Researcher: How does a binder grip a surface that mixes hydrophobic side chains, acidic helices and an exposed stretch of loop backbone? Covering the greasy parts also means satisfying the polar groups beside them. The target is coenzyme PQQ synthesis protein D (PqqD) from Anaeroplasma, and the binder is a nanobody.

Target sequence: MPLKDNFIFKEVQEEYMIVPLFNGNVNMSKVFNLNETGAFIIKKLKEKDDIEYVVDEMFKEYDADKELLRSDIKAFIEELKKRGFYE

Starting nanobody: DVQLQESGGGLVQAGGSLRLSCAASGSFLRFESMGWWRQAPGKEREFVARIFSDGSIYLADSVKGRFTISIDSAENTLALQMNRLKPEDTAVYYCFAERFIEYWGQGTQVTVSS

Here is the predicted structure of the unmutated complex.
């Protein structure tokens, strides 16, 4: 599975974060914050692990060129890979 | 990784000026927004100034008319021009940037003596 299940995506009011899991337990010392855009991408990847799906969904909500959106999504996936949350 | 490095802090007399700079390094340099927060001893980190990729600028009420935020796109650096400094502006100033994830610098000390 490209998007791994070794973390929890947590949304509390206006804060979005990734909370890593170690042996099924949360590690609050390694939490990192996402902005709204990062949170949107995570939510859509969880619905369907398909970059073009996420591009199409973002295009509905953001006033931006699809090629720019695709580049943004790919860059965010590279960040997830670096942190061990995506294969 | 993206890294933010602040510079330009120091000791200045009340009424004086300082210019802070923040250089971004790493594999990508396009941000949704960049800005400055500050933290005085014993207080919570507070917003100072922010600039969005569309050019929109927001300033905290306490610094309006005295501080100016700008980006040098050629050097990919963020600047904060601080004029008419007051002792109340004494704080560690943190550079902030965001693109999906929030990035924070290590901070630079600004001390304003009366």

Modeller: Every structure and outcome here is computed, so the verdicts reflect predictions about the interface, not measured affinities. Numbering is sequential along each chain, with no antibody scheme. Initially, the binder's CDR3 residues Phe100 and Glu102 form backbone hydrogen bonds with target Asn35 and Asn33, while binder Arg30 and Arg99 form salt bridges with target Asp72.

Researcher: What does p.Phe100Asn do in CDR3?

Modeller: It is predicted to weaken binding. The original ring lies against target Thr37, Gly38, Ile41, Asp72 and Phe76. Losing that cover may be costly in this background, but the mutant cannot be placed reliably. The starting design remains the current lead.

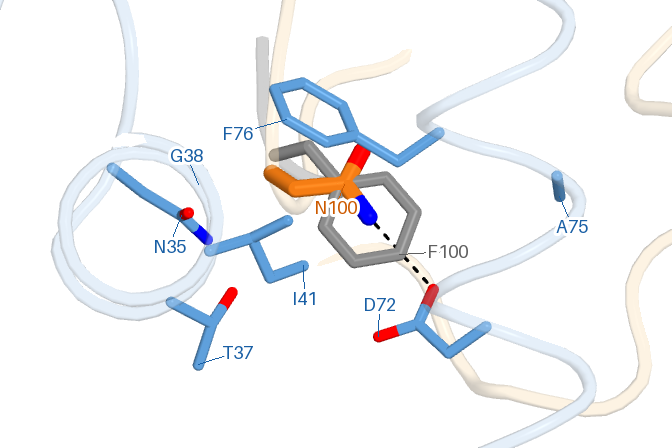
Binder p.Phe100Asn near target Asn35, Ile41 and Phe76, with the old side chain gray, the new one orange and target residues blue. Throughout, dashed lines are the polar contacts of just the one model drawn; the discussion ignores those that don't recur across predictions.

Researcher: What about p.Leu29Tyr in CDR1 with p.Glu98Leu in CDR3?

Modeller: Predicted binding is improved, and this becomes the current lead. Binder position 98 trades a hydrogen bond to target Asn35 for packing against it, while neither residue at 29 makes a consistent contact. Binder Ile101 gains target Leu34, and binder Glu102 adds hydrogen bonds to target Asn33 and Arg83, although binder Glu32 loses one to target Thr37. CDR3 may sit more snugly, but neither substitution can be credited alone.

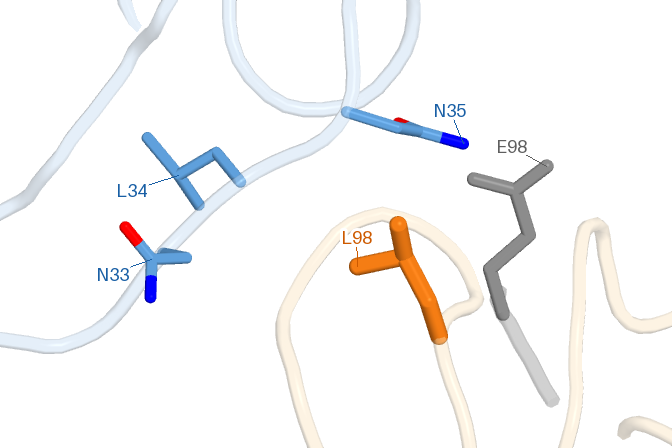
Binder p.Glu98Leu beside target Asn33, Leu34 and Asn35.

Researcher: And p.Ser27Gly and p.Glu32Asp in CDR1, with p.Glu102Tyr in CDR3?

Modeller: This mutant is expected to be a much weaker binder. Its placement is uncertain. In the current lead, Ser27 grazes target Ala75, Glu32 hydrogen-bonds to target Asn35, and Glu102 holds target Asn33 through both backbone and side chain. Shortening one acid and replacing the other with a ring could disrupt that network.

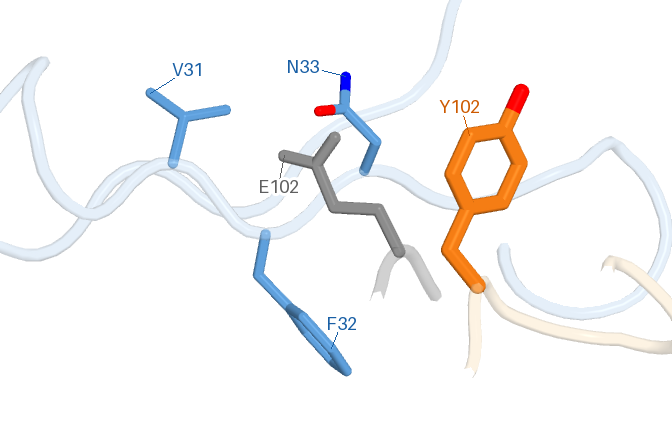
Binder p.Glu102Tyr with target Val31, Phe32 and Asn33.

Researcher: How does p.Phe28Val in CDR1 fare?

Modeller: Predicted binding is essentially unchanged, so the current lead stays. The phenylalanine rests against target Ala75, whereas valine has no lasting contact, and binder Glu102 loses a hydrogen bond to the backbone of target Asn33. The ring appears dispensable.

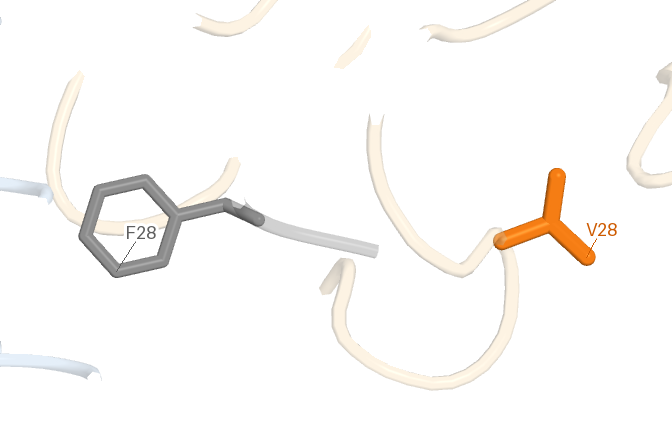
Binder p.Phe28Val, with the old binder laid onto the new pose and no target residue close enough to draw.

Researcher: What happens with p.Phe100Ile, p.Ile101Val and p.Tyr103Arg, all in CDR3?

Modeller: Together they are predicted to weaken binding. The current lead has Phe100 against the target's helices, Ile101 among target Phe32, Leu34, Phe76 and Arg83, and Tyr103 against target Glu79. Smaller side chains may fill the hydrophobic patch less well, though there is no dependable mutant pose to show it.

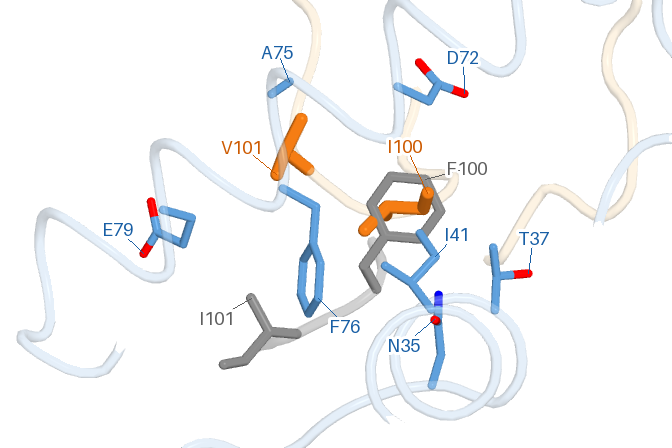
Binder p.Phe100Ile and p.Ile101Val near target Ile41, Phe76 and Glu79.

Researcher: And p.Leu98Val with p.Tyr103Asn?

Modeller: Predicted binding is greatly reduced. Both substitutions shorten side chains that reach the target, at its Asn35 and Glu79 respectively. Lost packing is plausible, but the new arrangement is unresolved.

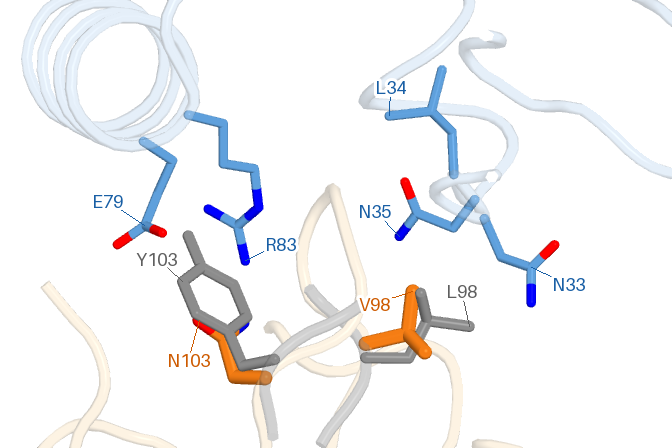
Binder p.Leu98Val and p.Tyr103Asn with target Asn35, Glu79 and Arg83.

Researcher: What does p.Phe28Thr do?

Modeller: It is predicted to strengthen binding and is carried forward. Threonine gives up the ring's contact with target Ala75 and only brushes target Ser71 and Asp72. However, neighbouring binder Tyr29 now lies against target Asp72 and Ala75 and hydrogen-bonds to the backbone of target Phe76. Since similarly sized valine brings no gain, the hydroxyl may help CDR1 settle differently.

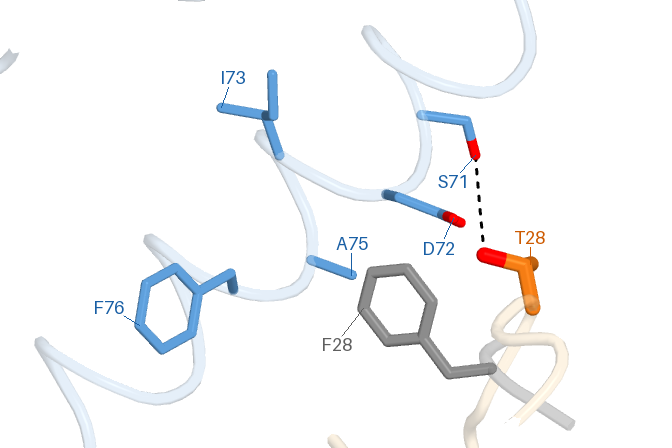
Binder p.Phe28Thr near target Ser71, Asp72 and Ala75.

Researcher: What about p.Phe31Leu in CDR1, p.Asp54Ser in CDR2 and p.Phe100Asn together?

Modeller: This is expected to be a much stronger binder, and it becomes the current lead. Binder positions 31 and 54 have no persistent target contact before or after. Binder Asn100 keeps the backbone bond with target Asn35 and, of the ring's packing partners, only Phe76. Binder Tyr29 gains target Ala64, while framework Asp1 leaves its salt bridge with target Lys82 and lies near target Ala75 and the like-charged Asp72. Since p.Phe100Asn alone is unfavorable in the starting design, its effect seems to depend on the surrounding sequence.

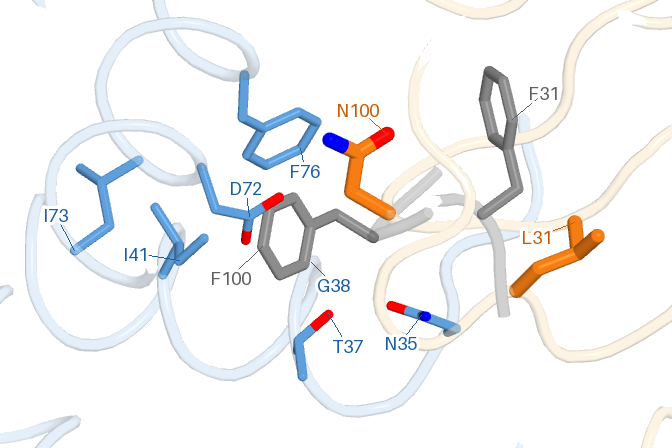
Binder p.Phe100Asn and p.Phe31Leu, with target Asn35, Asp72 and Phe76.

Researcher: How do p.Asn100Arg and p.Tyr103His compare with that?

Modeller: They are predicted to weaken binding sharply. A long cation replaces the compact amide beside target Phe76, and a smaller ring replaces the tyrosine against target Glu79. Without a trustworthy pose, the cause stays open.

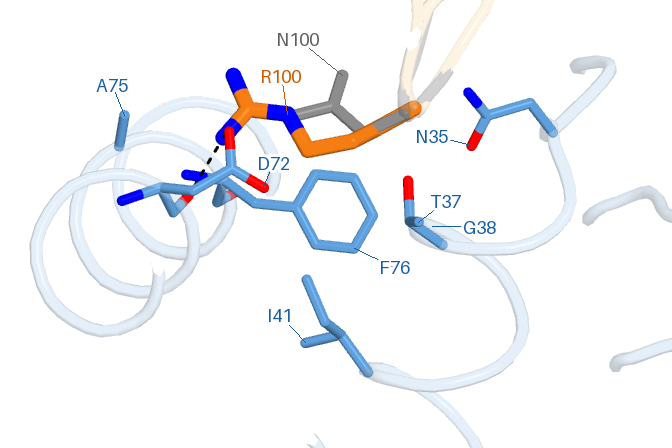
Binder p.Asn100Arg near target Asn35, Asp72 and Phe76.

Researcher: And p.Tyr29Asp with p.Glu102Gln?

Modeller: Predicted binding is strongly reduced. In the current lead, Tyr29 covers target Ala64, Leu68, Leu69 and Asp72, so aspartate would bring negative charge to a greasy patch bordered by an acid. Glutamine also removes the carboxylate facing target Asn33. Either could matter, and the mutant's position is unclear.

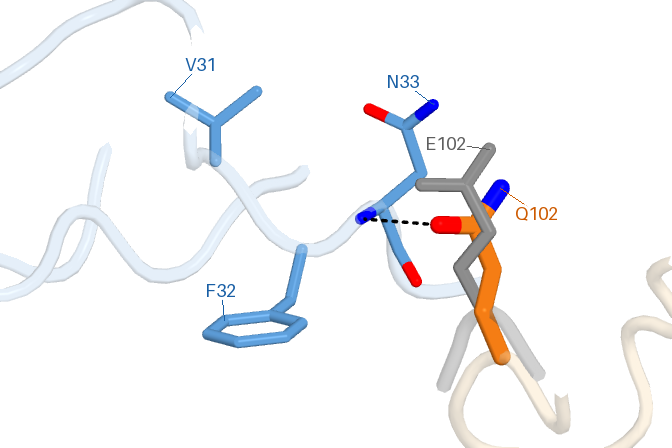
Binder p.Glu102Gln beside target Val31, Phe32 and Asn33.

Researcher: What comes of p.Asn100Val with p.Ile101Trp?

Modeller: The pair is expected to give a far weaker binder. Tryptophan may be too large for the space between target Phe32, Leu34 and Phe76, and branched valine may disturb the backbone pairing with target Asn35. No reliable complex emerges to distinguish these ideas.

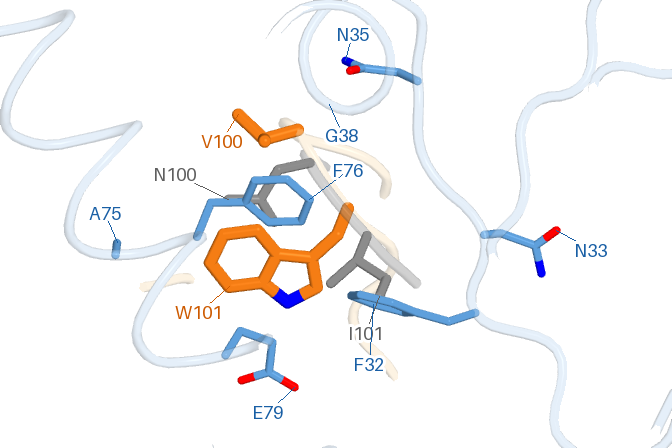
Binder p.Ile101Trp and p.Asn100Val with target Phe32, Asn35 and Phe76.

Researcher: What does p.Tyr103Arg do alone?

Modeller: It is predicted to weaken binding. Arginine lies against target Glu79 as tyrosine does, but forms no salt bridge despite the opposite charges. Binder Asn100 gains a hydrogen bond to target Asp72, and binder Ile101 reaches target Glu79, so the contacts do not readily explain the loss.

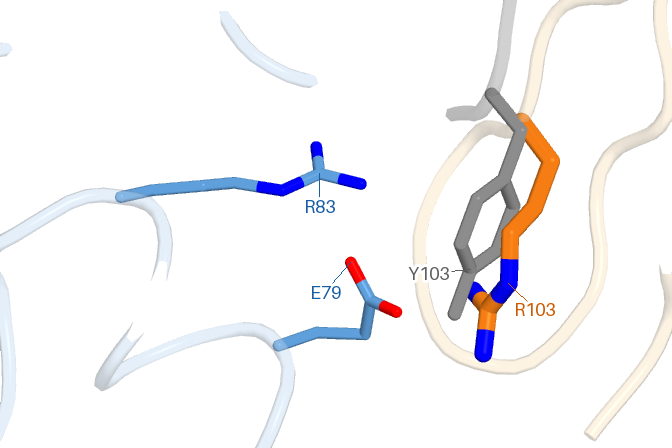
Binder p.Tyr103Arg beside target Glu79 and Arg83.

Researcher: And p.Tyr29Trp, p.Asn100Arg and p.Tyr103Asn?

Modeller: Predicted binding is greatly reduced. Yet tryptophan extends to target Thr37, Met58 and Tyr62, and arginine forms a salt bridge with target Asp72. Binder Asn103, meanwhile, loses target Glu79 and only skims target Arg83. That loss or the cost of accommodating larger side chains may outweigh the added contacts.

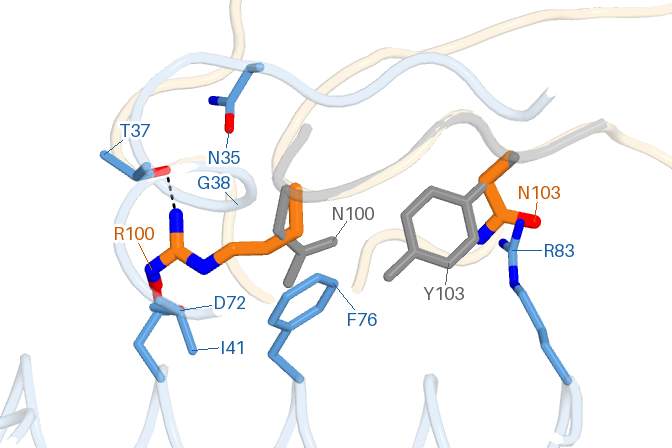
Binder p.Asn100Arg and p.Tyr103Asn with target Asp72, Phe76 and Arg83.

Researcher: How about p.Asn100Ser?

Modeller: A much weaker binder is expected. Serine is polar too, but may be too short to reach target Phe76 or support the loop beside target Asn35. That is tentative, because the mutant has no well-defined placement.

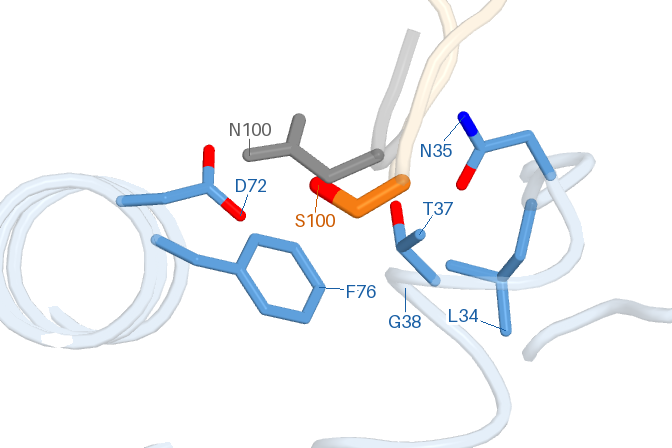
Binder p.Asn100Ser laid onto the earlier design's pose, near target Asn35 and Phe76.

Researcher: What happens with p.Tyr29Arg and p.Tyr103His?

Modeller: Predicted binding is sharply reduced. Arginine forms a salt bridge with target Asp72 and keeps target Leu68, but loses target Ala64 and Leu69. Histidine retains target Glu79 and hydrogen-bonds to target Arg83, while binder Arg30 loses target Asn35 and Thr37. The new polar contacts apparently do not repay these losses.

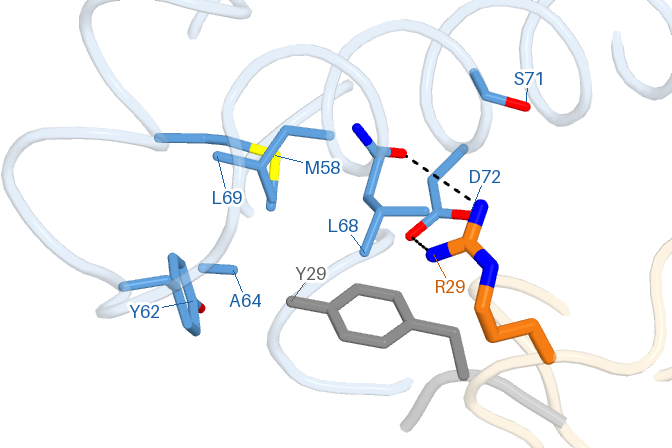
Binder p.Tyr29Arg near target Ala64, Leu68, Leu69 and Asp72.

Researcher: What about p.Tyr29Lys, p.Asn100Leu and p.Glu102Tyr?

Modeller: They are predicted to weaken binding substantially. They remove the ring over target Leu68 and Leu69, the amide beside target Phe76 and the carboxylate at target Asn33. The resulting geometry is uncertain, and their effects cannot be separated here.

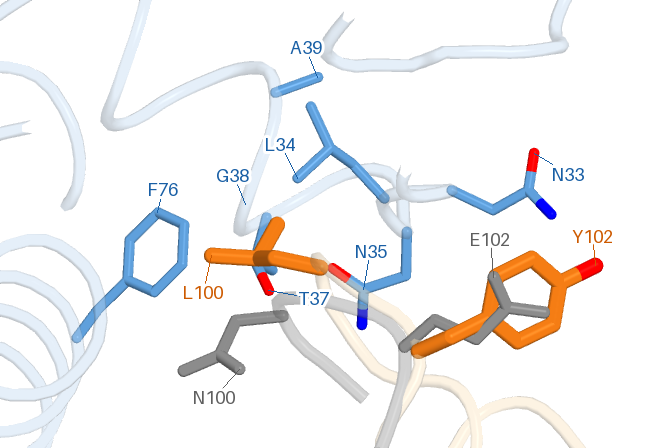
Binder p.Asn100Leu and p.Glu102Tyr laid onto the earlier design's pose, with target Asn33, Asn35 and Phe76.

Researcher: And p.Asn100Leu by itself?

Modeller: It is expected to be a far weaker binder. Leucine keeps the backbone bond with target Asn35 and adds contact with target Thr37 and Gly38, but binder Tyr29 loses target Ala64 and Leu69. Extra packing in CDR3 may come at the expense of CDR1.

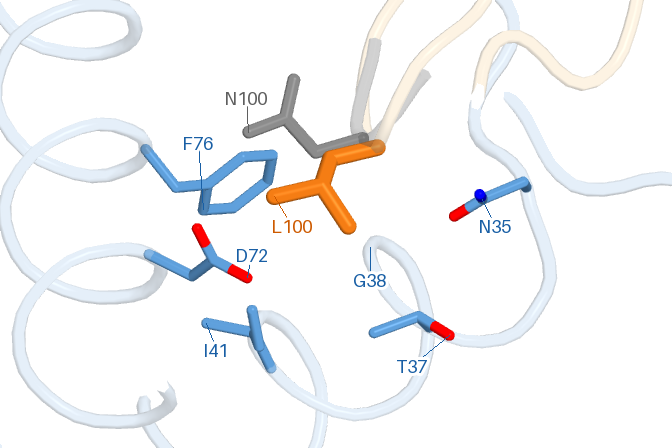
Binder p.Asn100Leu near target Thr37, Gly38 and Phe76.

Researcher: What does the reversion p.Asn100Phe do?

Modeller: It is predicted to weaken binding greatly. The ring regains target Thr37, Gly38 and Asp72, while binder Tyr29 again loses target Ala64 and Leu69. This isolates Asn100 as important to the current lead. Since serine also fares poorly, I infer that the amide's particular shape and polarity matter in this background.

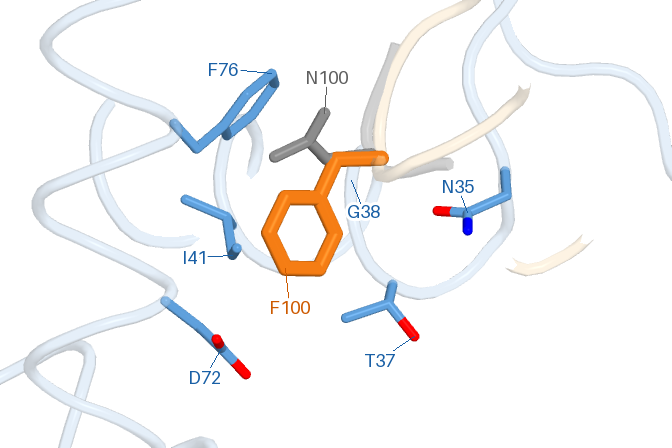
Binder p.Asn100Phe with target Thr37, Asp72 and Phe76.

Researcher: And p.Arg30Asp in CDR1 with p.Asn100Phe?

Modeller: Predicted binding is much reduced. Binder Arg30 bonds through its backbone to target Asn35 and rests against target Thr37 and Tyr62, whereas aspartate makes only glancing contacts. Binder Tyr29 again loses target Ala64 and Leu69. Phenylalanine alone is already very unfavorable, so aspartate's share is unknown.

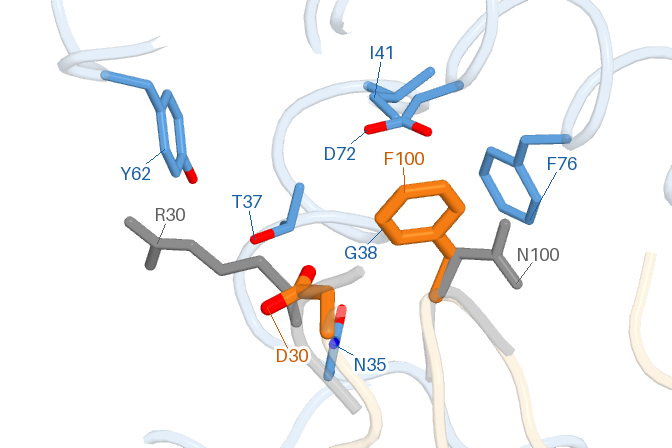
Binder p.Asn100Phe and p.Arg30Asp with target Asn35, Tyr62 and Phe76.

Researcher: Which design is best overall?

Modeller: The one carrying p.Phe28Thr, p.Leu29Tyr, p.Phe31Leu, p.Asp54Ser, p.Glu98Leu and p.Phe100Asn. It is expected to be a much stronger binder than the starting design, with moderate confidence in its modelled interface.

Final sequence: DVQLQESGGGLVQAGGSLRLSCAASGSTYRLESMGWWRQAPGKEREFVARIFSSGSIYLADSVKGRFTISIDSAENTLALQMNRLKPEDTAVYYCFALRNIEYWGQGTQVTVSS

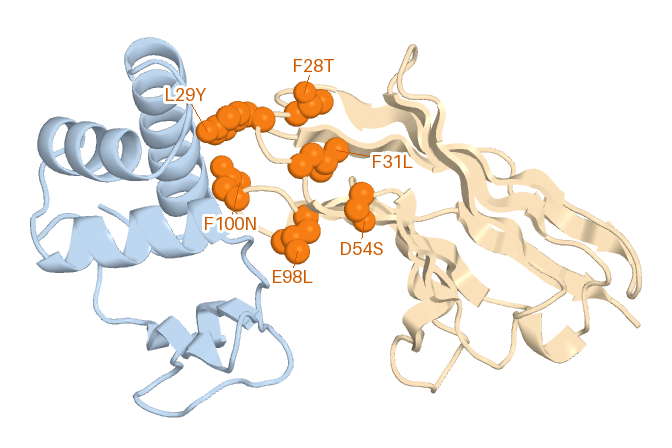
The whole final complex, with the target pale blue, the binder pale orange and side chains that differ from the start as orange spheres.

Researcher: So what does this target want from a binder?

Modeller: The predictions favor a CDR3 whose backbone pairs with target Asn33 and Asn35, with binder Leu98 alongside that loop, Ile101 in the hydrophobic patch, Glu102 bonding to target Asn33 and Tyr103 against target Glu79. In CDR1, they favor Thr28 beside a Tyr29 that covers target Ala64, Leu68 and Leu69. In this setting, binder position 100 prefers asparagine to serine, leucine or phenylalanine.

They disfavor charged residues at binder position 29, resizing Ile101, and replacing Glu102 or Tyr103, although much of that evidence comes from combined substitutions. Extra salt bridges to target Asp72 bring no predicted gain when packing elsewhere is lost.